# Designing a nanobody against an Erysipelotrichaceae transcriptional repressor

The target is a transcriptional repressor from Erysipelotrichaceae, possibly just one domain of it: MTYKHSKQRDMIMEFMQSMPGHASAEQIYEGMNQAGLKISLATIYRNLGILSDIQQVRKIPIDGDRFVYDKTSEPHYHFFCEKCHNLYDLEAPFDPEYQNQFTHDQVVGNIHSHEVVVKGVCKDCLDK

The starting nanobody, numbered sequentially along its chain: EVQLVESGGGLVQAGGSLRLSCVASGIIIVVYTLAWYRQPPGNERDWVATISFDNIDYADSVKGRFTVSRDNAKNTLYLQMNSLEPEDTATYYCWDFFSKIWGQGTLVTVSS

This is the structural model for those sequences.
Amino acid sequence: MTYKHSKQRDMIMEFMQSMPGHASAEQIYEGMNQAGLKISLATIYRNLGILSDIQQVRKIPIDGDRFVYDKTSEPHYHFFCEKCHNLYDLEAPFDPEYQNQFTHDQVVGNIHSHEVVVKGVCKDCLDK
Amino acid sequence: EVQLVESGGGLVQAGGSLRLSCVASGIIIVVYTLAWYRQPPGNERDWVATISFDNIDYADSVKGRFTVSRDNAKNTLYLQMNSLEPEDTATYYCWDFFSKIWGQGTLVTVSS
């Protein structure tokens, strides 16, 4: 699907490049408004949806109905700290073959992609 | 350049209250993870609380007495300290998880 160029979508991408990594739509909204970029939450959700559809950002499920958006579009693995709630990029190389081990499960037809989020406590939260 | 500047420390009687401020520059705190630490005289820095957007976690020793909040318009993190005890006497620091920058600290002295 082809989308018209949008100044608001460009502003969202530019703001996301200034962030330390990942953020929810609500965090992006609050951060942009704090920086004087007055964009509605509805507009942010819509444009994050478009950016995800065109693979310029990644939409990562955390738990329940919560998602964060990753400015890095290349596949990679994540670590979620249950203490500080930061999502970190892992340096472990992405393995596109990793998902093939699941082809033997009776529910599986075709596998198109995989995502790994490892959860635990980061070194900074262990190291007070 | 990231800077964190604490203020609001002072001398207070046991049972009293104090509110500390941490003013940040060079980051937008709502998309960052920040923490309060404290260093009692002659001791190591102890973790007090961490805030990541809507998620706030407290050390057991301060739960129910201390509250973290944020004012996005002022880019400021707060620590409201109630029911203060002499054991709360310390220099209080704010800290940024991403930049690893510490503030210079603000001294809180709780007298009996």

Every structure and every effect on binding here is a computational prediction, not a measurement.

1. What do T33F, F98Y and K100D do to the starting design? Predicted affinity is far lower, and the model cannot place the variant reliably. Binder Thr33 originally hydrogen-bonds to target Asn86, which phenylalanine cannot do. Binder Lys100 pairs with target Asp124, which an aspartate would probably repel. The start remains the template, the best design so far.

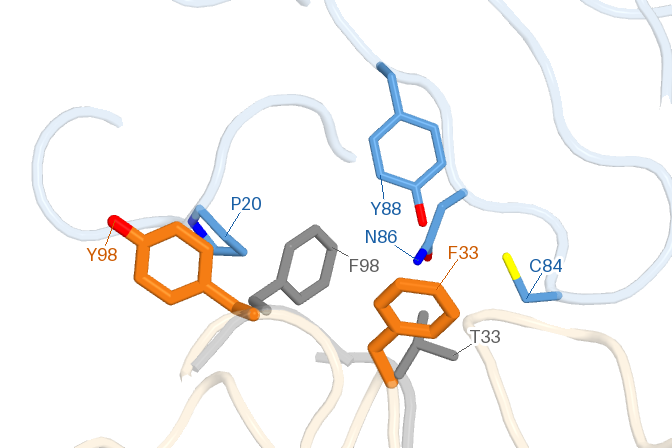
F98Y and T33F overlaid on the earlier pose near target Pro20 and Asn86, with old side chains gray, new ones orange and target residues blue. Throughout, dashed lines are the polar contacts of just the one model drawn; only those that persist from model to model count as bonds in the text.

2. How do I28V, S52E and F53Y fare? They come out far behind in the prediction, with no dependable pose. In the template, binder Ser52 hydrogen-bonds to the backbone of target Cys84, while binder Phe53 lies against target Glu26, Gln27 and Glu30. Adding an acid near that patch may be costly, but no mutation is isolated.

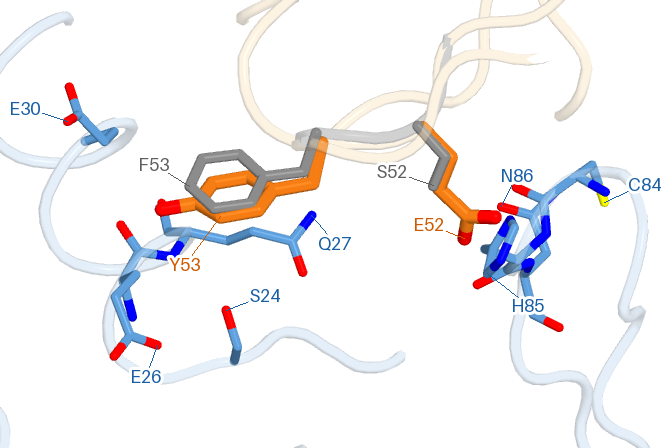
F53Y and S52E overlaid on the earlier pose, with target Glu26, Glu30 and Cys84.

3. What about I29V, V31I and S52K? This variant is predicted to bind far more weakly, and its placement is uncertain. The first two mutations are conservative, so one suspect is the long, charged lysine at a site where serine meets the target's backbone.

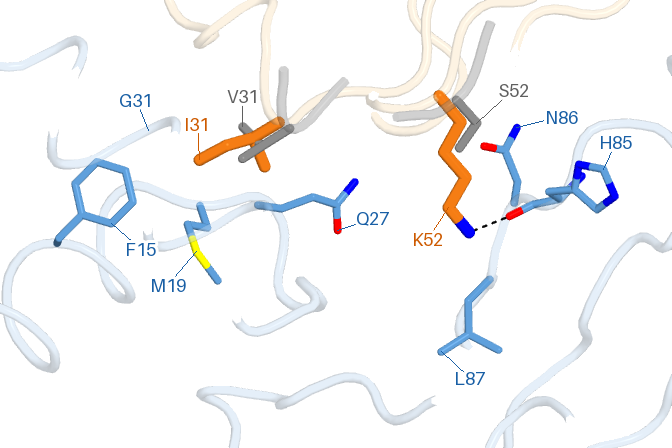
V31I and S52K with target Phe15, Met19 and His85.

4. What happens with V31F, S52N and F97L? Predicted affinity is far higher, and this becomes the template. In CDR1, Phe31 keeps valine's contacts with target Phe15, Met19 and Gln27 and adds Pro20, Ala23, Ile28 and Gly31, apparently filling a largely nonpolar pocket. In CDR2, Asn52 bonds to the backbone of target His85 as well as Cys84. In CDR3, Leu97 leaves target Cys84 and Cys125 but stays against Asp124. Binder Arg70 also gains a salt bridge to target Glu30. The mutations arrive together, so none can claim the gain alone.

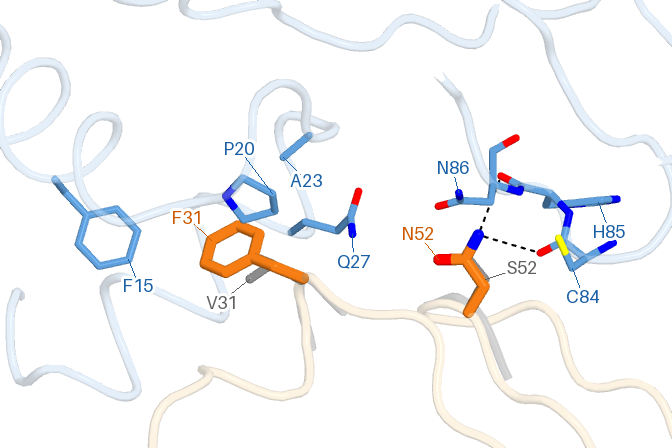
V31F and S52N with target Phe15, Pro20, Cys84 and His85.

5. Where do F31Q, Y32D and N55Y lead? The set is computed to be strongly unfavorable, with no trustworthy pose. Polar side chains replace the rings that fill the target's Phe15 pocket and rest on its Pro20, plausibly sacrificing nonpolar contact.

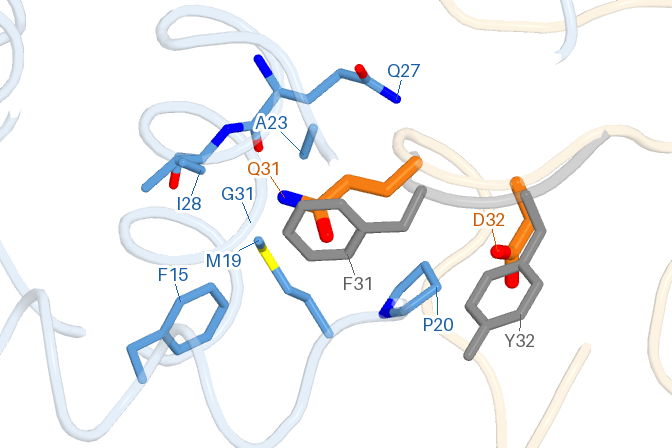
F31Q and Y32D overlaid on the earlier pose, with target Phe15, Met19 and Pro20.

6. What does D57Q do alone? Predicted affinity is lower. In CDR2, Asp57 forms a salt bridge with target Lys83. Glutamine still touches that lysine and bonds to the backbone of target Cys84, but this apparently does not repay the lost charge pair.

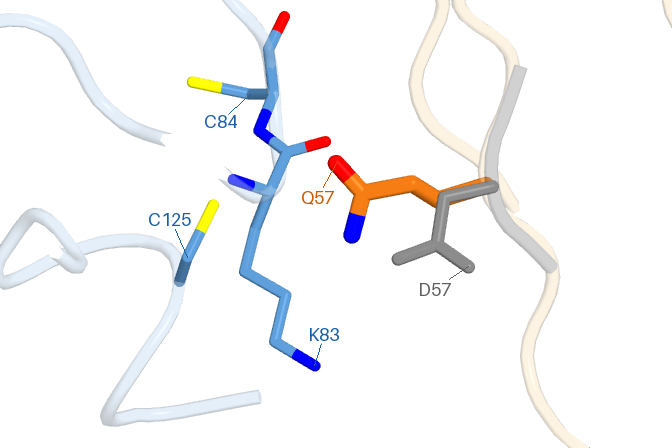
D57Q with target Lys83, Cys84 and Cys125.

7. How does CDR1 respond to I28V, V30T and Y32H? The variant falls far behind in the prediction and has no reliable placement. The original residues touch target Phe15, Glu30 and Pro20, respectively. Each replacement is smaller or more polar, which may weaken the loop's fit.

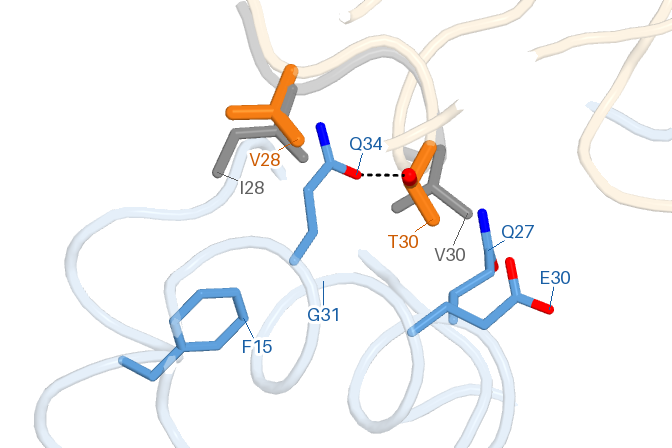
V30T and I28V with target Phe15, Gln27 and Glu30.

8. And I28M by itself? It is predicted to bind more tightly and becomes the template. Binder Ile28 touches only target Phe15, whereas methionine also reaches Gly31 and Gln34. Its longer, flexible side chain seems to follow the target's helical surface better.

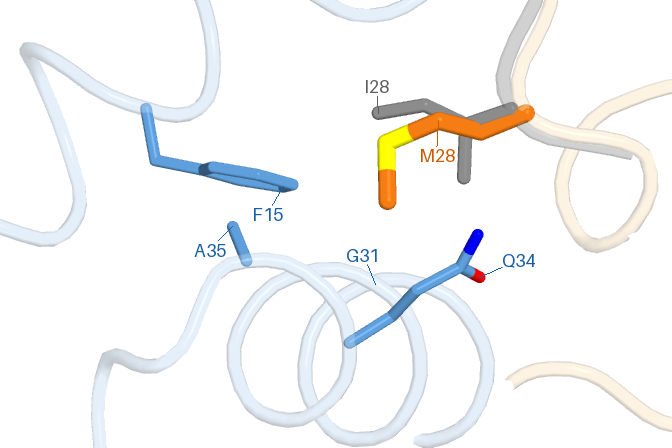
I28M with target Phe15, Gly31 and Gln34.

9. What comes of V30P, F31L and Y32L? Predicted affinity drops steeply, leaving the pose unresolved. Binder Val30 makes a backbone hydrogen bond to target Gln27, and proline, which lacks an amide hydrogen and constrains the loop, could disturb it. Both neighboring aromatic rings go too.

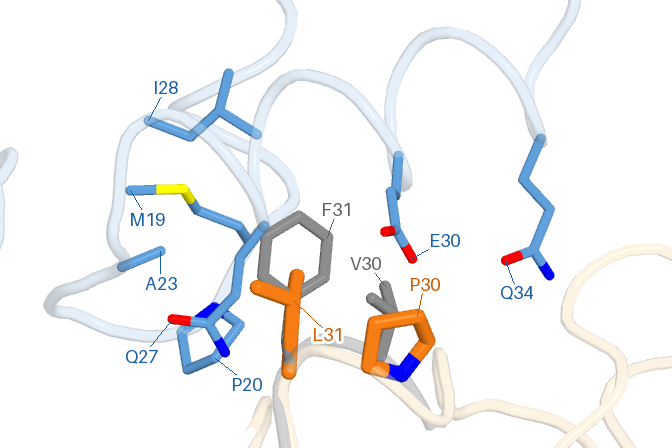
F31L and V30P overlaid on the earlier pose, with target Pro20, Gln27 and Glu30.

10. What is the effect of Y32F, F53R and L97W? The variant is predicted to bind much more weakly, with no convincing pose. Arginine might seem suited to target Glu26 and Glu30, but it removes the ring lying against them. Tryptophan may also crowd the spot leucine occupies between target Asn86 and Asp124.

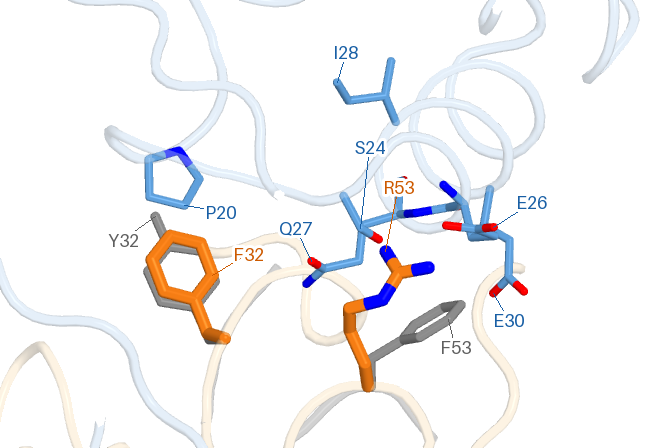
F53R and Y32F overlaid on the earlier pose, with target Pro20, Glu26 and Glu30.

11. How do F31L, T33N and L97H compare? They come out behind in the prediction. Binder Leu31 misses target Ala23, Ile28 and Gly31, Asn33 loses threonine's hydrogen bond to target Asn86, and the salt bridge to target Lys83 disappears. Binder His97 gains hydrogen bonds to target Asn86, Tyr88 and Asp124, seemingly too little to compensate.

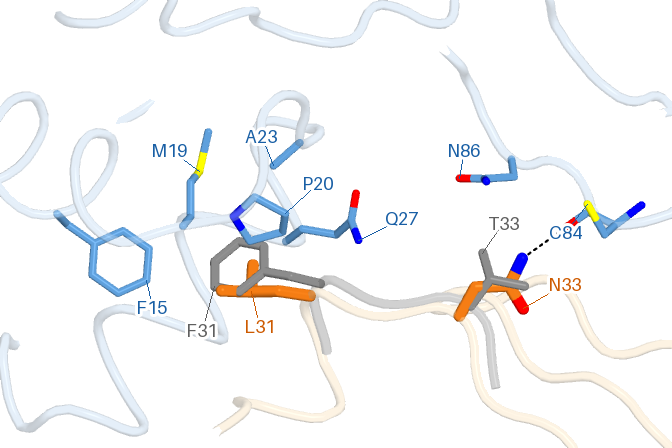
F31L and T33N with target Phe15, Ala23 and Asn86.

12. What follows from N55R, D57S and F98I? The combination is computed to be favorable and becomes the template. Binder Asn55 rests on target His85, while Arg55 also hydrogen-bonds to it and forms a salt bridge with target Asp63. That puts it near the like charge of target Arg66, which now pairs with binder Asp54. Ser57 gives up the bridge to target Lys83, and Ile98 only grazes target Asn86. The new CDR2 network probably outweighs that loss, though no variant separates the mutations.

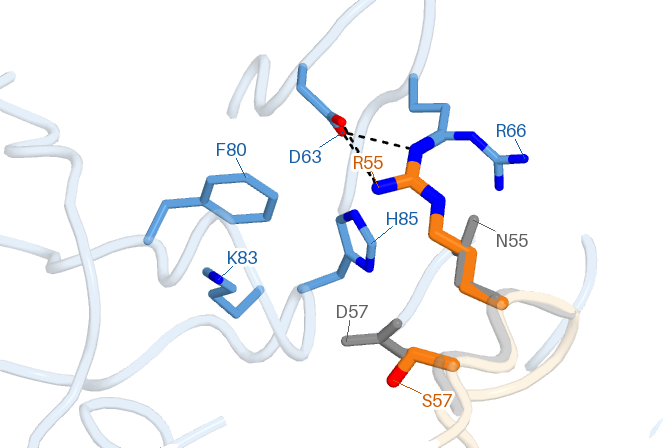
N55R and D57S with target Asp63, Arg66, Lys83 and His85.

13. What do T50Y, S57Y and L97W bring? Predicted affinity is much lower, and the model settles on no clear pose. In the template, binder Thr50 hydrogen-bonds to target Lys128, and Leu97 sits against target Asn86, Tyr88 and Asp124. Every replacement is bulkier, so crowding is plausible.

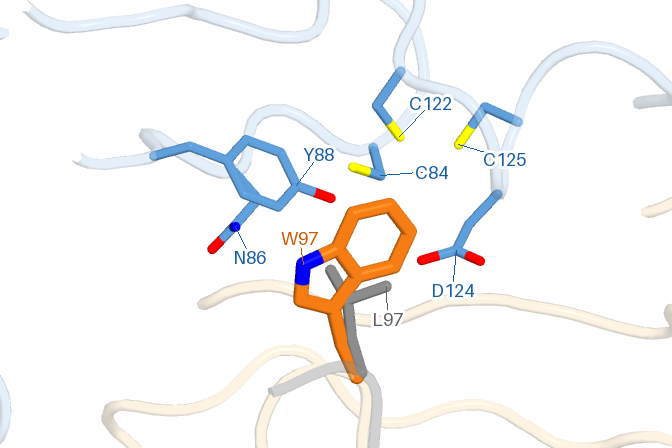
L97W overlaid on the earlier pose, with target Asn86, Tyr88 and Asp124.

14. How about F31M, T33N and L97Y? They land far behind in the prediction. Binder Met31 misses target Ala23 and Ile28, and Tyr97 loses target Tyr88 and Asp124, although Asn33 keeps the bond to target Asn86 this time. Despite some new contacts elsewhere, the binder also loses Met28's contact with target Phe15, Asn52's bond to Cys84 and Arg70's bridge to Glu30, suggesting a wider loosening.

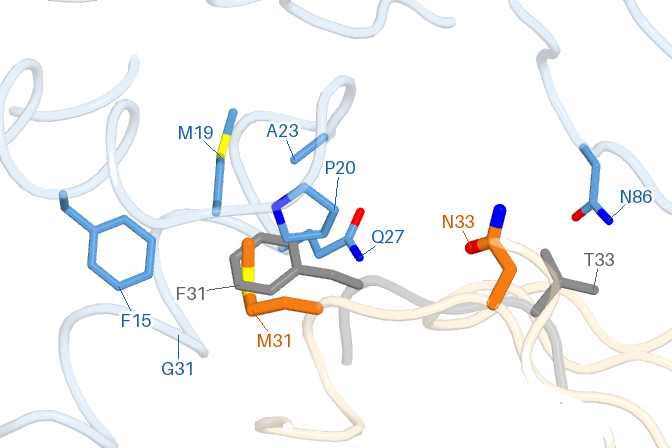
F31M and T33N with target Phe15, Ala23 and Asn86.

15. What does Y32H do alone? Predicted affinity is about the same, and the template keeps Tyr32. Tyrosine rests on target Pro20, while histidine only brushes it, so close contact here seems dispensable. This hints that the other mutations drove variant 7's result, albeit on an earlier template.

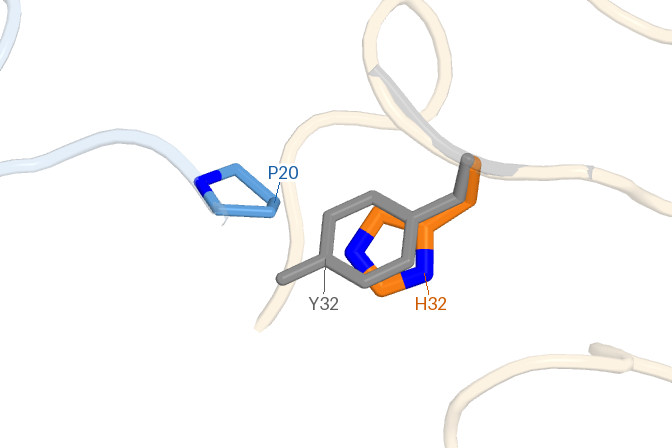
Y32H with target Pro20.

16. What results from Y32D, F53K and S57W? The set is computed to be highly unfavorable, and its pose is uncertain. As in variant 10, a positive charge replaces binder Phe53 beside target Glu26 and Glu30, hinting that the ring matters more than charge matching. The accompanying mutations prevent a firm conclusion.

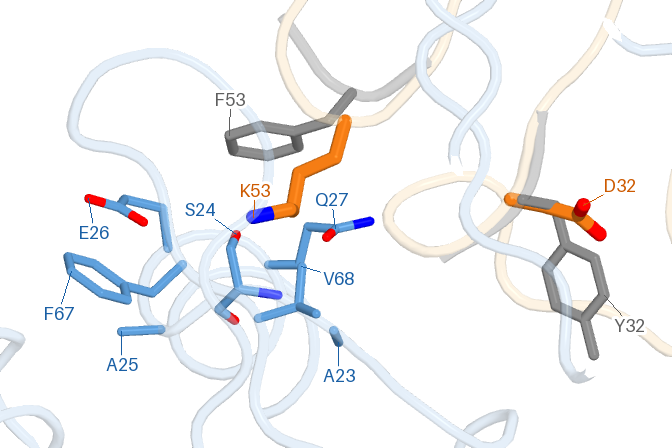
F53K and Y32D overlaid on the earlier pose, with target Glu26 and Gln27.

17. What does M28N do alone? It is predicted to bind far more weakly, with no reliable pose. Methionine spans target Phe15, Gly31 and Gln34, and short, polar asparagine probably cannot cover that surface. This fits the predicted order here: methionine, then isoleucine, with asparagine apparently poorest.

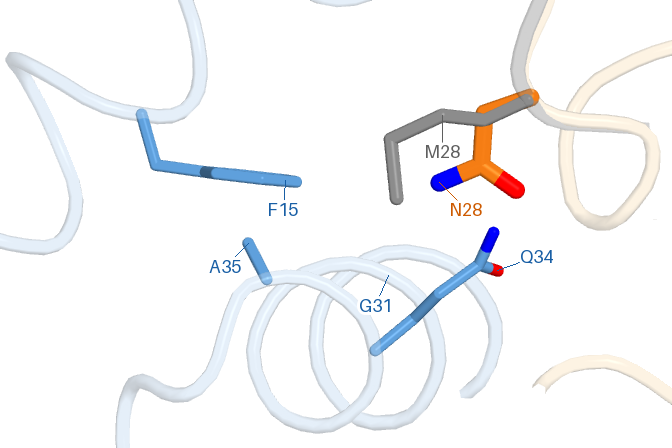
M28N overlaid on the earlier pose, with target Phe15, Gly31 and Gln34.

The best design overall is variant 12, which carries I28M, V31F, S52N, N55R, D57S, F97L and F98I. Its interface is modelled with confidence, and its predicted affinity is far above the start's: EVQLVESGGGLVQAGGSLRLSCVASGIMIVFYTLAWYRQPPGNERDWVATINFDRISYADSVKGRFTVSRDNAKNTLYLQMNSLEPEDTATYYCWDLISKIWGQGTLVTVSS

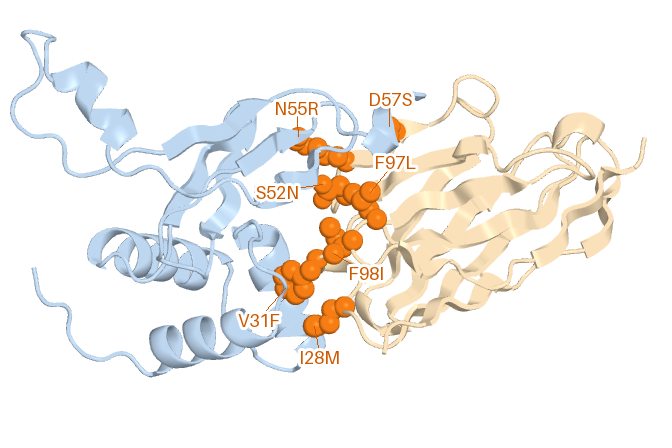
The final complex, with the target pale blue, the binder pale orange and side chains that differ from the start as orange spheres.

So what does this target want? The predictions favor nonpolar CDR1 side chains around target Phe15: a long, flexible methionine at binder position 28 and a phenylalanine filling the pocket from position 31. In CDR2, they favor Asn52 bonding to the target's Cys84 and His85 backbone, Phe53 against target Glu26 and Glu30, and Asp54 and Arg55 pairing with target Arg66 and Asp63. Near target Asn86 and Asp124, the favored design has Thr33 for hydrogen bonding, a moderately sized Leu97 and a positive Lys100.

The predictions argue against asparagine at binder position 28, and against giving up Asp57's salt bridge without a compensating gain. More tentatively, since these were only tried in combinations, they disfavor replacing Phe31, putting a charge at 52 or 53, and placing tryptophan or tyrosine at 97.